# A minibinder for a phenylalanine patch on a bacterial globin

A phenylalanine on a helix of this Gammaproteobacteria globin offers its ring to the binder, flanked by a second phenylalanine and basic side chains. The structures and binding effects described here are all computed, and none is measured.

Target sequence: MDILFEKFDSQYQIQQLAEEFYDVMDRDSKAKKLRSLHPENLFFTKKILYRFLVHWSGGPEIFSAEYTNSTWLELRHRKVELSEQHQHQWLYCMETAMKNLEFKSELREELLARFSSLINAMFAQRSKLDMSPKE

Starting minibinder, 89 residues: PLSQAAAEILAIYTLGQLVEKRADRYLARGDFEGLRADLVESAGKEAEELEEALRGAPPEDAERFLRAFRELSRELIEEYIEAERRKRQ

A model of the two together, with the target as the first chain:
């Protein structure tokens, strides 16, 4: 019943999460496969994730399917096959970022469950597209 | 659609592409002011092309969309330049 956005300390905490997520991906060898699918400069990628997270959590900014698509557009331009390992590294980066930012454990656990559902759905859509004839 | 979110996404995407194509030669010689000027000019050209593409849309929607695009583009250029300067200090 509660709006997820209101469980964050502030919109700034969401911004910090988006930034730390990619900083973890950039520096941690456990995310190397996922990192290789992203451009060298993560500045604009961080902006997209931040705006997506605000809207996805029920915040004041308008969310559109294009924020989700924009996050994955770079991967499509590289024509790289997405795998379960990419999903696991994505969740690893998110969990590590929340721990580094000292999120309360109840919020962290809820967010991980919701992120897991989100990323599974996104990769399932990609898998259906991959099984189609060429687009 | 011509929503504010769509304009903001387009600005972020546009600036990301402009930086990818144009930033390295300025950054290699530490020319942040040249990079700023180049990005401002290039984003301005993109806004002009966007304005032409929007001729068929309702004027109020097109104006709001263009304003959001221009405002965020300007902010992104400054934020990007400052981030790159901090990396080099």
């Amino acid at each position: 019943m509660d709006i997820l956005f209101e469980k964050f300390d502030s919109q700034y905490q969401i911004q910090q999460l988006a930034e730390e997520f990619y900083d973890v991906m950039d520096r941690d060898s456990k995310a190397k496969k996922l990192r290789s699918l992203h451009p060298e400069n993560l500045f604009f990628t961080k902006k997209i994730l931040y705006r997506f997270l605000v809207h996805w959590s029920g915040g004041p900014e308008i969310f559109s399917a294009e924020y989700t698509n924009s996050t994955w557009l770079e991967l499509r331009h590289r024509k790289v096959e997405l795998s379960e390992q990419h999903q696991h590294q994505w969740l690893y980066c998110m969990e590590t970022a929340m721990k580094n930012l000292e999120f309360k454990s109840e919020l962290r656990e809820e967010l991980l469950a919701r992120f897991s559902s989100l990323i599974n759905a996104m990769f399932a859509q990609r898998s259906k597209l991959d099984m189609s004839p060429k687009e | 659609p011509l929503s504010q979110a769509a304009a903001e996404i387009l600005a972020i995407y546009t600036l990301g592409q402009l930086v990818e194509k144009r930033a390295d030669r300025y950054l290699a010689r530490g020319d942040f002011e040249g990079l700023r000027a180049d990005l401002v000019e290039s984003a301005g050209k993109e806004a002009e092309e966007l304005e032409e593409a929007l001729r068929g849309a309702p004027p109020e929607d097109a104006e709001r969309f263009l304003r959001a695009f221009r405002e965020l583009s300007r902010e992104l250029i400054e934020e990007y330049i400052e981030a790159e300067r901090r990396k080099r200090q």

That ring is the target's F44. The binder covers it with I12, L15 and V19 from helix 1 and L76 and Y80 from helix 3. The binder's E79, Y80 and A83 rest against target F43, while its A5 and I9 meet Y67 in a target loop. Binder E8 and E79 form salt bridges with target R51 and K47, respectively, and binder E84 hydrogen-bonds to target N41.

All mutations are in the binder. Each mutant is built from and compared with the reference, meaning the best design so far.

## The rim and the aromatic patch

Following E8->L, I9->A and E46->F, the binder is predicted to bind less tightly. The mutant has no reliable pose, so only the old contacts offer clues. Leucine cannot pair with target R51 as E8 does, and alanine has less reach toward target Y67 than I9. Either could matter, as could the change at 46, although E46 has no steady hold on the target.

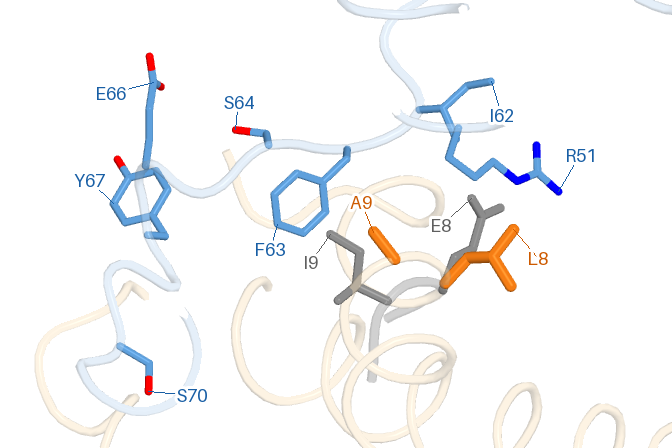
Binder I9->A and E8->L near target R51, F63 and Y67, with old side chains in gray, new ones in orange and target residues in blue. Throughout, dashed lines are the polar contacts of just the one model drawn; the text follows the consensus of the predictions, so the two can differ.

Adding L15->I, L76->I and E84->A should make binding about the same, by prediction. Both isoleucines keep the contact with target F44, and I76 also reaches target K47. Alanine gives up the hydrogen bond to target N41, which therefore seems dispensable in this combination. The reference stays.

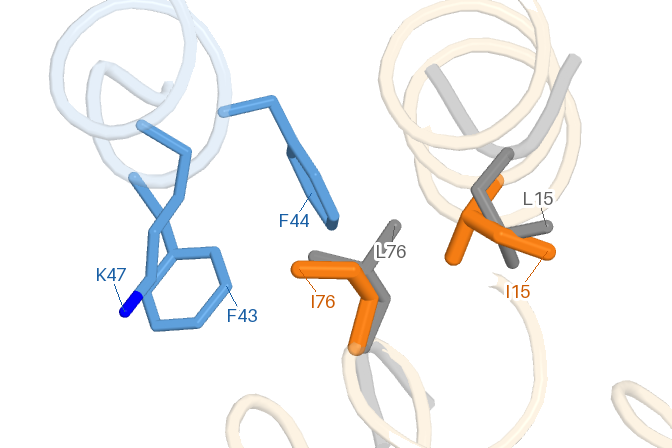
Binder L76->I and L15->I beside target F43, F44 and K47.

As I read it, L10->V with G16->Q is a predicted gain, and this mutant becomes the reference. Glycine only grazes target F44, whereas glutamine lies against it, though binder L76 loses its own contact with the ring. Neither residue at 10 engages the target steadily. Glutamine also suits a helix better than glycine, but the paired mutations cannot be credited separately.

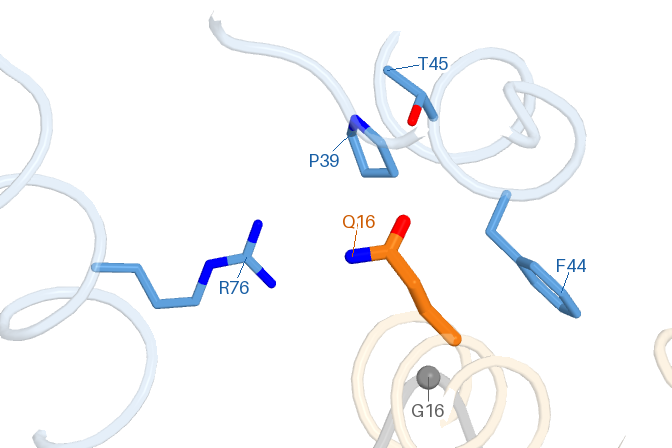
Binder G16->Q with target P39, F44 and T45.

After L15->Y, E79->D and Y80->W, predicted binding is far weaker, and no dependable pose emerges. In the reference, L15 and Y80 both touch target F44, so larger rings at these positions may crowd it. Aspartate also shortens the side chain that reaches target K47.

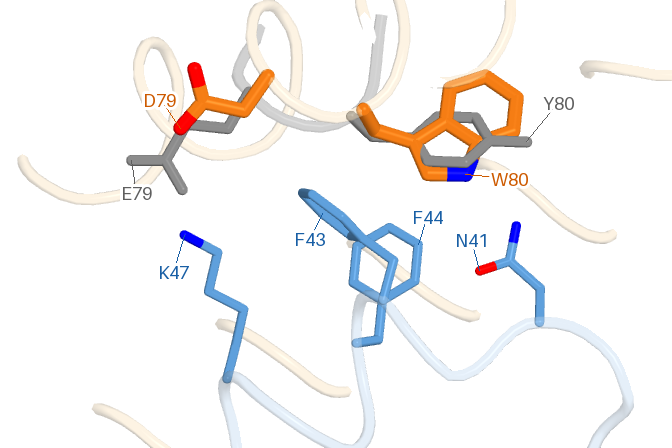
Binder Y80->W and E79->D near target F43, F44 and K47.

## Around target I48, R51 and Y67

Introducing A6->K, I9->L and Y13->Q is expected to tighten binding, and all three are carried forward. L9 keeps the contact with target Y67 and adds target I48, which position 13 now only brushes. K6, like the alanine before it, hardly meets target E66. Leucine may bridge the hydrophobic surfaces better than isoleucine, though its contribution is not isolated.

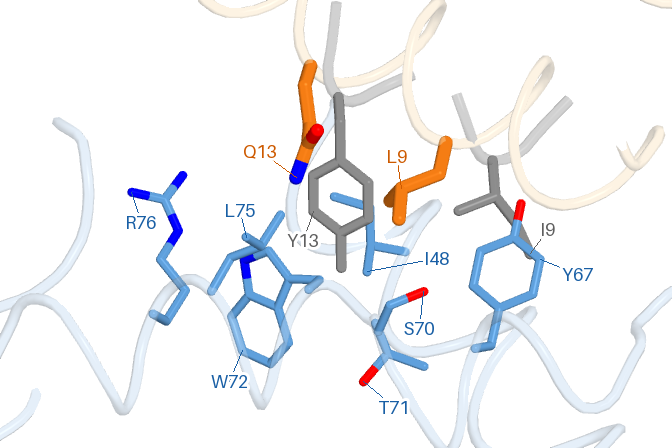
Binder I9->L and Y13->Q with target I48, Y67 and S70.

I read Q13->N with E79->V as a predicted loss. N13 only skims target I48 and L75. V79 stays against target F43 but cannot form the salt bridge to target K47, and binder L76 loses touch with that lysine too. An acidic side chain may suit this spot better, although the change at 13 could share the cost.

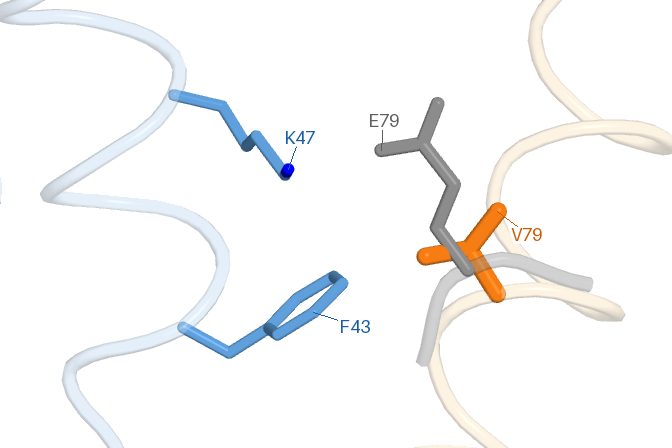
Binder E79->V beside target F43 and K47.

With E8->Q and Q13->E, the binder should hold about as tightly as the reference in the model, so neither is kept. Q8 replaces the salt bridge to target R51 with a hydrogen bond, suggesting that a neutral polar partner can serve this arginine. Position 13 trades a glancing contact with target I48 for one with target S70.

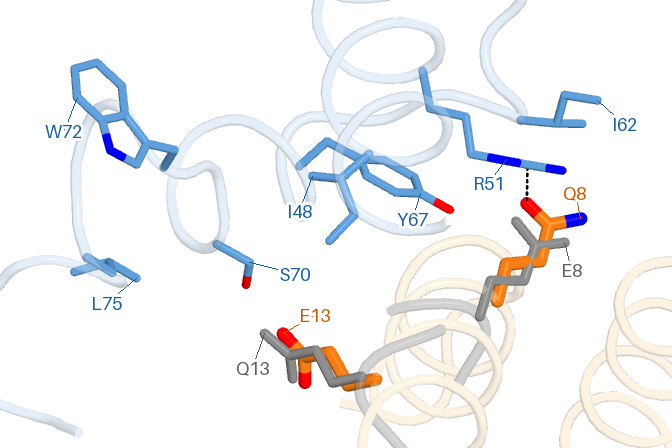
Binder E8->Q and Q13->E near target I48, R51 and S70.

Adding A5->G and V19->I is predicted to weaken binding greatly, leaving no trustworthy pose. Glycine removes the methyl group that rests on target Y67 and tends to loosen a helix. Isoleucine adds bulk where V19 already meets target F44. Both are plausible causes.

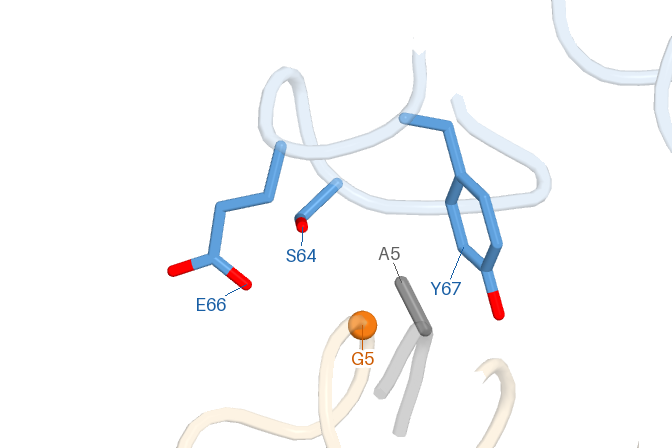
Binder A5->G near target S64, E66 and Y67.

## Helix 1 and the target loop

To my eye, T14->V with L15->V is a computed gain, and it gives the new reference. The smaller V15 still touches target F44, while position 14 remains without a steady partner. The contact changes lie further away: binder A5 gains target I62, K6 forms a salt bridge with target E66, and L9 exchanges target I48 for F63. The pair may let helix 1 settle differently against the loop.

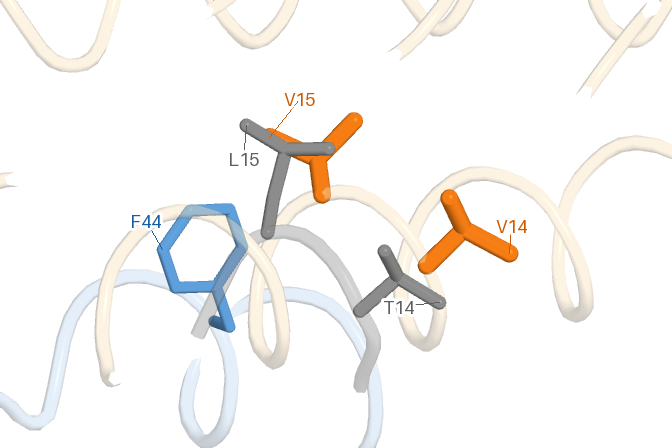
Binder L15->V and T14->V with target F44.

Following E8->R and E84->Q, the binder is predicted to bind far less tightly, with no credible pose. Arginine puts a positive charge where glutamate pairs with target R51, making repulsion the likely problem. Glutamine could in principle still hydrogen-bond to target N41, and the earlier alanine mutant manages without that bond.

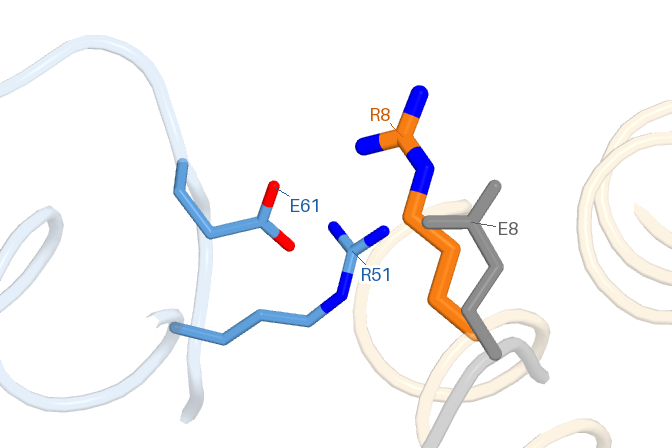
Binder E8->R near target R51 and E61.

Bringing in Q13->M and E49->R should tighten predicted binding, and both join the reference. Q13 has no steady contact by this stage, whereas methionine lies against target Y67, as binder K6 now does too. A flexible, nonpolar side chain suits an aromatic ring and plausibly helps. Position 49 on helix 2 has no lasting target contact before or after, though an indirect effect remains possible.

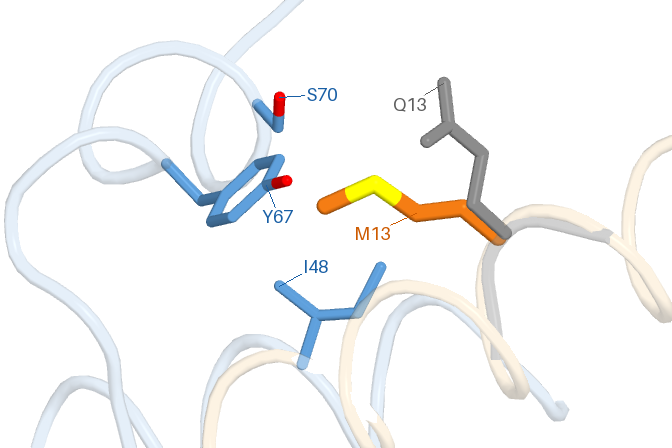
Binder Q13->M with target I48, Y67 and S70.

## The charged edges

The way I see it, E8->D, E79->D and A83->D amount to a predicted non-event, and the reference is unchanged. D8 keeps both packing and salt bridge with target R51. D79 and D83 remain against target F43, but D79 no longer pairs with target K47. That particular bridge thus appears nonessential, at least with these acidic residues nearby.

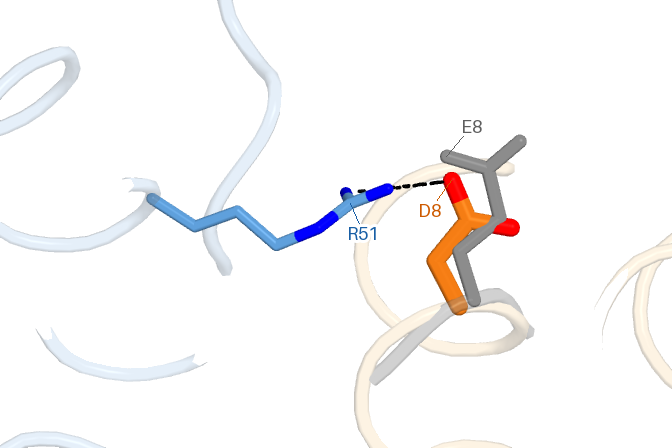
Binder E8->D beside target R51.

After K6->M, E8->P and E84->R, modelled binding is much weaker and the pose is uncertain. Methionine lacks the charge that pairs with target E66. Proline cannot pair with target R51 and probably distorts helix 1, since it has no backbone NH. Arginine also reverses the charge beside target N41, so the blame cannot be divided.

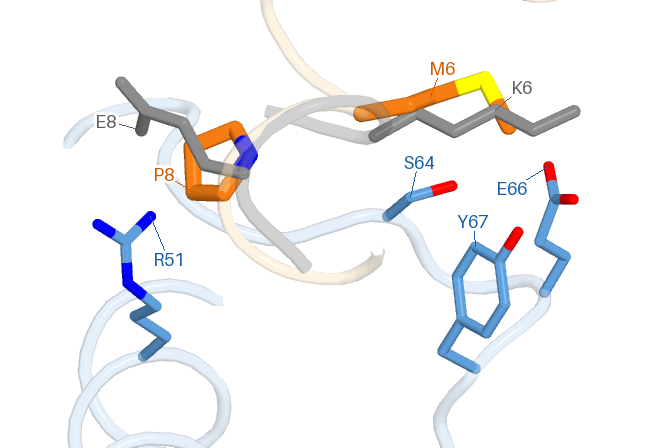
Binder K6->M and E8->P, laid onto the earlier design's pose, near target R51, E66 and Y67.

Adding K6->R and E8->I is expected to make binding far weaker. Although still positive, R6 only grazes target E66 and leaves target Y67. I8 has no steady partner, and binder L9 and I12 lose target S64 and R51, respectively. Giving up both salt bridges may unseat this end of the helix.

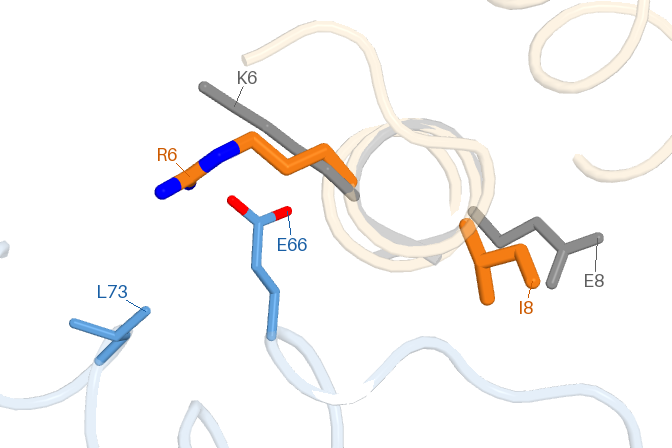
Binder K6->R and E8->I, with the old binder laid onto the new pose, shown with target E66 and L73.

## The middle of helix 1

I take I12->F, M13->S and V15->I to be a large predicted loss. F12 keeps target F44, I48 and R51 and adds K47, and I15 stays on F44, but S13 leaves target Y67. Binder A5 moves from target I62 and F63 to Y67, and K6 loses its packing on target E66. New contacts from binder E8 to Y67 and L76 to F44 evidently do not compensate. Extra bulk may shift the helix just as methionine's support disappears.

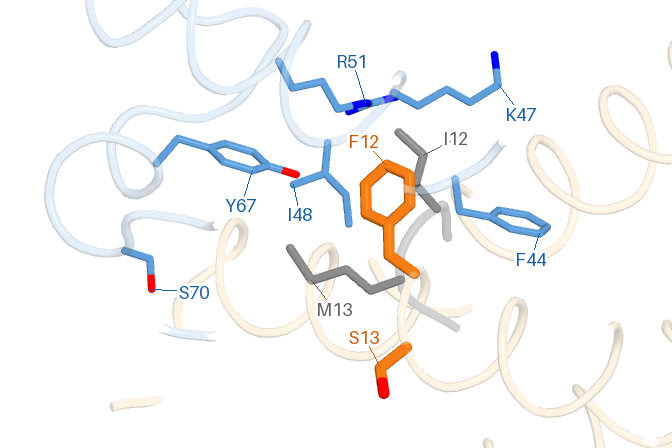
Binder I12->F and M13->S with target F44, K47, I48, R51 and Y67.

Following V10->L and Q16->G, the binder is predicted to bind about as tightly as the reference, which is retained. These reversions give up a faint contact with target Y67 and most of position 16's contact with target F44. Binder L76 returns to that ring and I12 gains target K47, perhaps making up the difference. The pair's earlier benefit seems to depend on its surroundings.

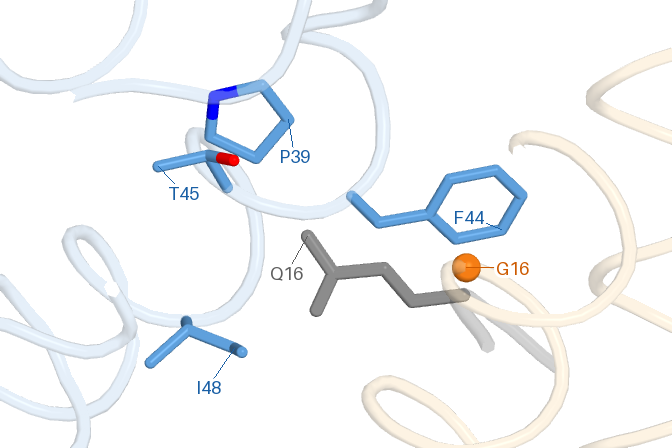
Binder Q16->G with target P39, F44, T45 and I48.

Introducing K6->S and Q16->D should make binding much weaker, according to the prediction. S6 hydrogen-bonds to target S64 and still touches Y67, but loses the salt bridge to target E66. D16 remains against target F44, placing a charge by a nonpolar ring. Either the lost pairing or the cost of shielding that charge from water could be responsible.

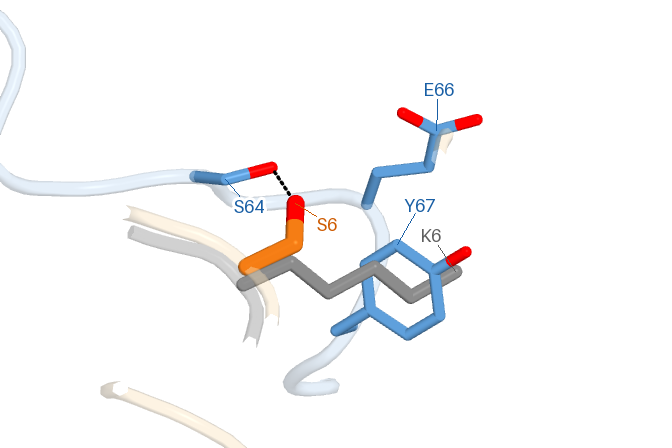
Binder K6->S near target S64, E66 and Y67.

In my view, I12->V with Q16->R is a large computed loss. V12 retains target I48 but no longer reaches F44 or R51. R16 lies against F44 and gains a salt bridge to target E74. Binder K6 and M13 both leave target Y67, and L9 shifts from target S64 to E66. The new charge pair apparently cannot make up for this disrupted packing.

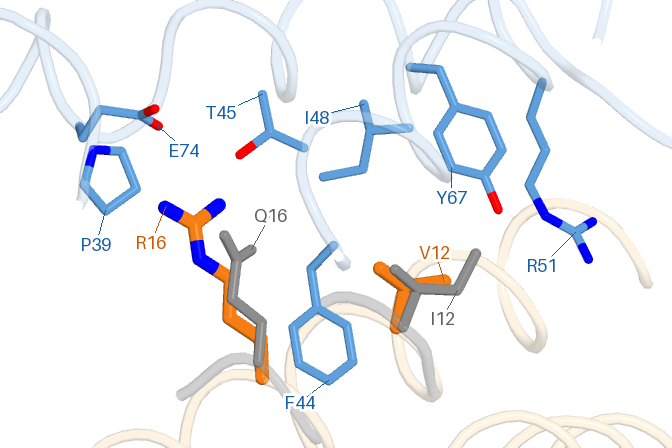
Binder I12->V and Q16->R with target F44, I48, R51, Y67 and E74.

## The resulting interface

The best design is the reference reached with Q13->M and E49->R: PLSQAKAELVAIMVVQQLVEKRADRYLARGDFEGLRADLVESAGKEAERLEEALRGAPPEDAERFLRAFRELSRELIEEYIEAERRKRQ

It carries A6->K, I9->L, L10->V, Y13->M, T14->V, L15->V, G16->Q and E49->R. Its interface is confidently modelled, and it is predicted to bind far better than the starting design.

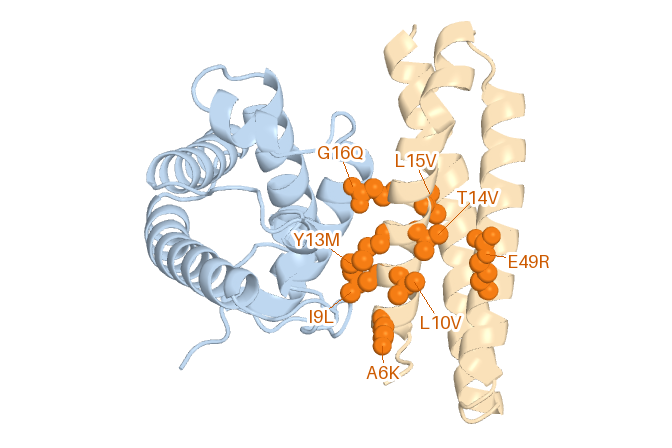
The final complex, with the target in pale blue, the binder in pale orange and side chains that differ from the start as orange spheres.

## What this target wants

The predictions favor moderately sized hydrophobic side chains around target F44: isoleucine at binder position 12, which also spans target I48 and R51, and valine at 15 and 19. Uncharged glutamine or glycine works at 16. On helix 3, Y80 covers both target phenylalanines, with position 83 and an acidic residue at 79 against F43.

Along the target loop, they favor binder A5 against I62 and F63, L9 against F63 and Y67, M13 on Y67, and lysine at 6 opposite E66. Target R51 is best met by an acidic or amide side chain at binder position 8. The bonds to target K47 and N41 look more negotiable. Binder D24 sits near the like-charged target E40, a possible repulsion that remains untested.

Because these mutations come in groups, the cautions are inferences. The predictions argue against nonpolar, basic or proline residues at binder position 8, glycine at 5, replacing K6, resizing I12, charges at 16, and larger side chains at 19 or larger rings at 15 and 80.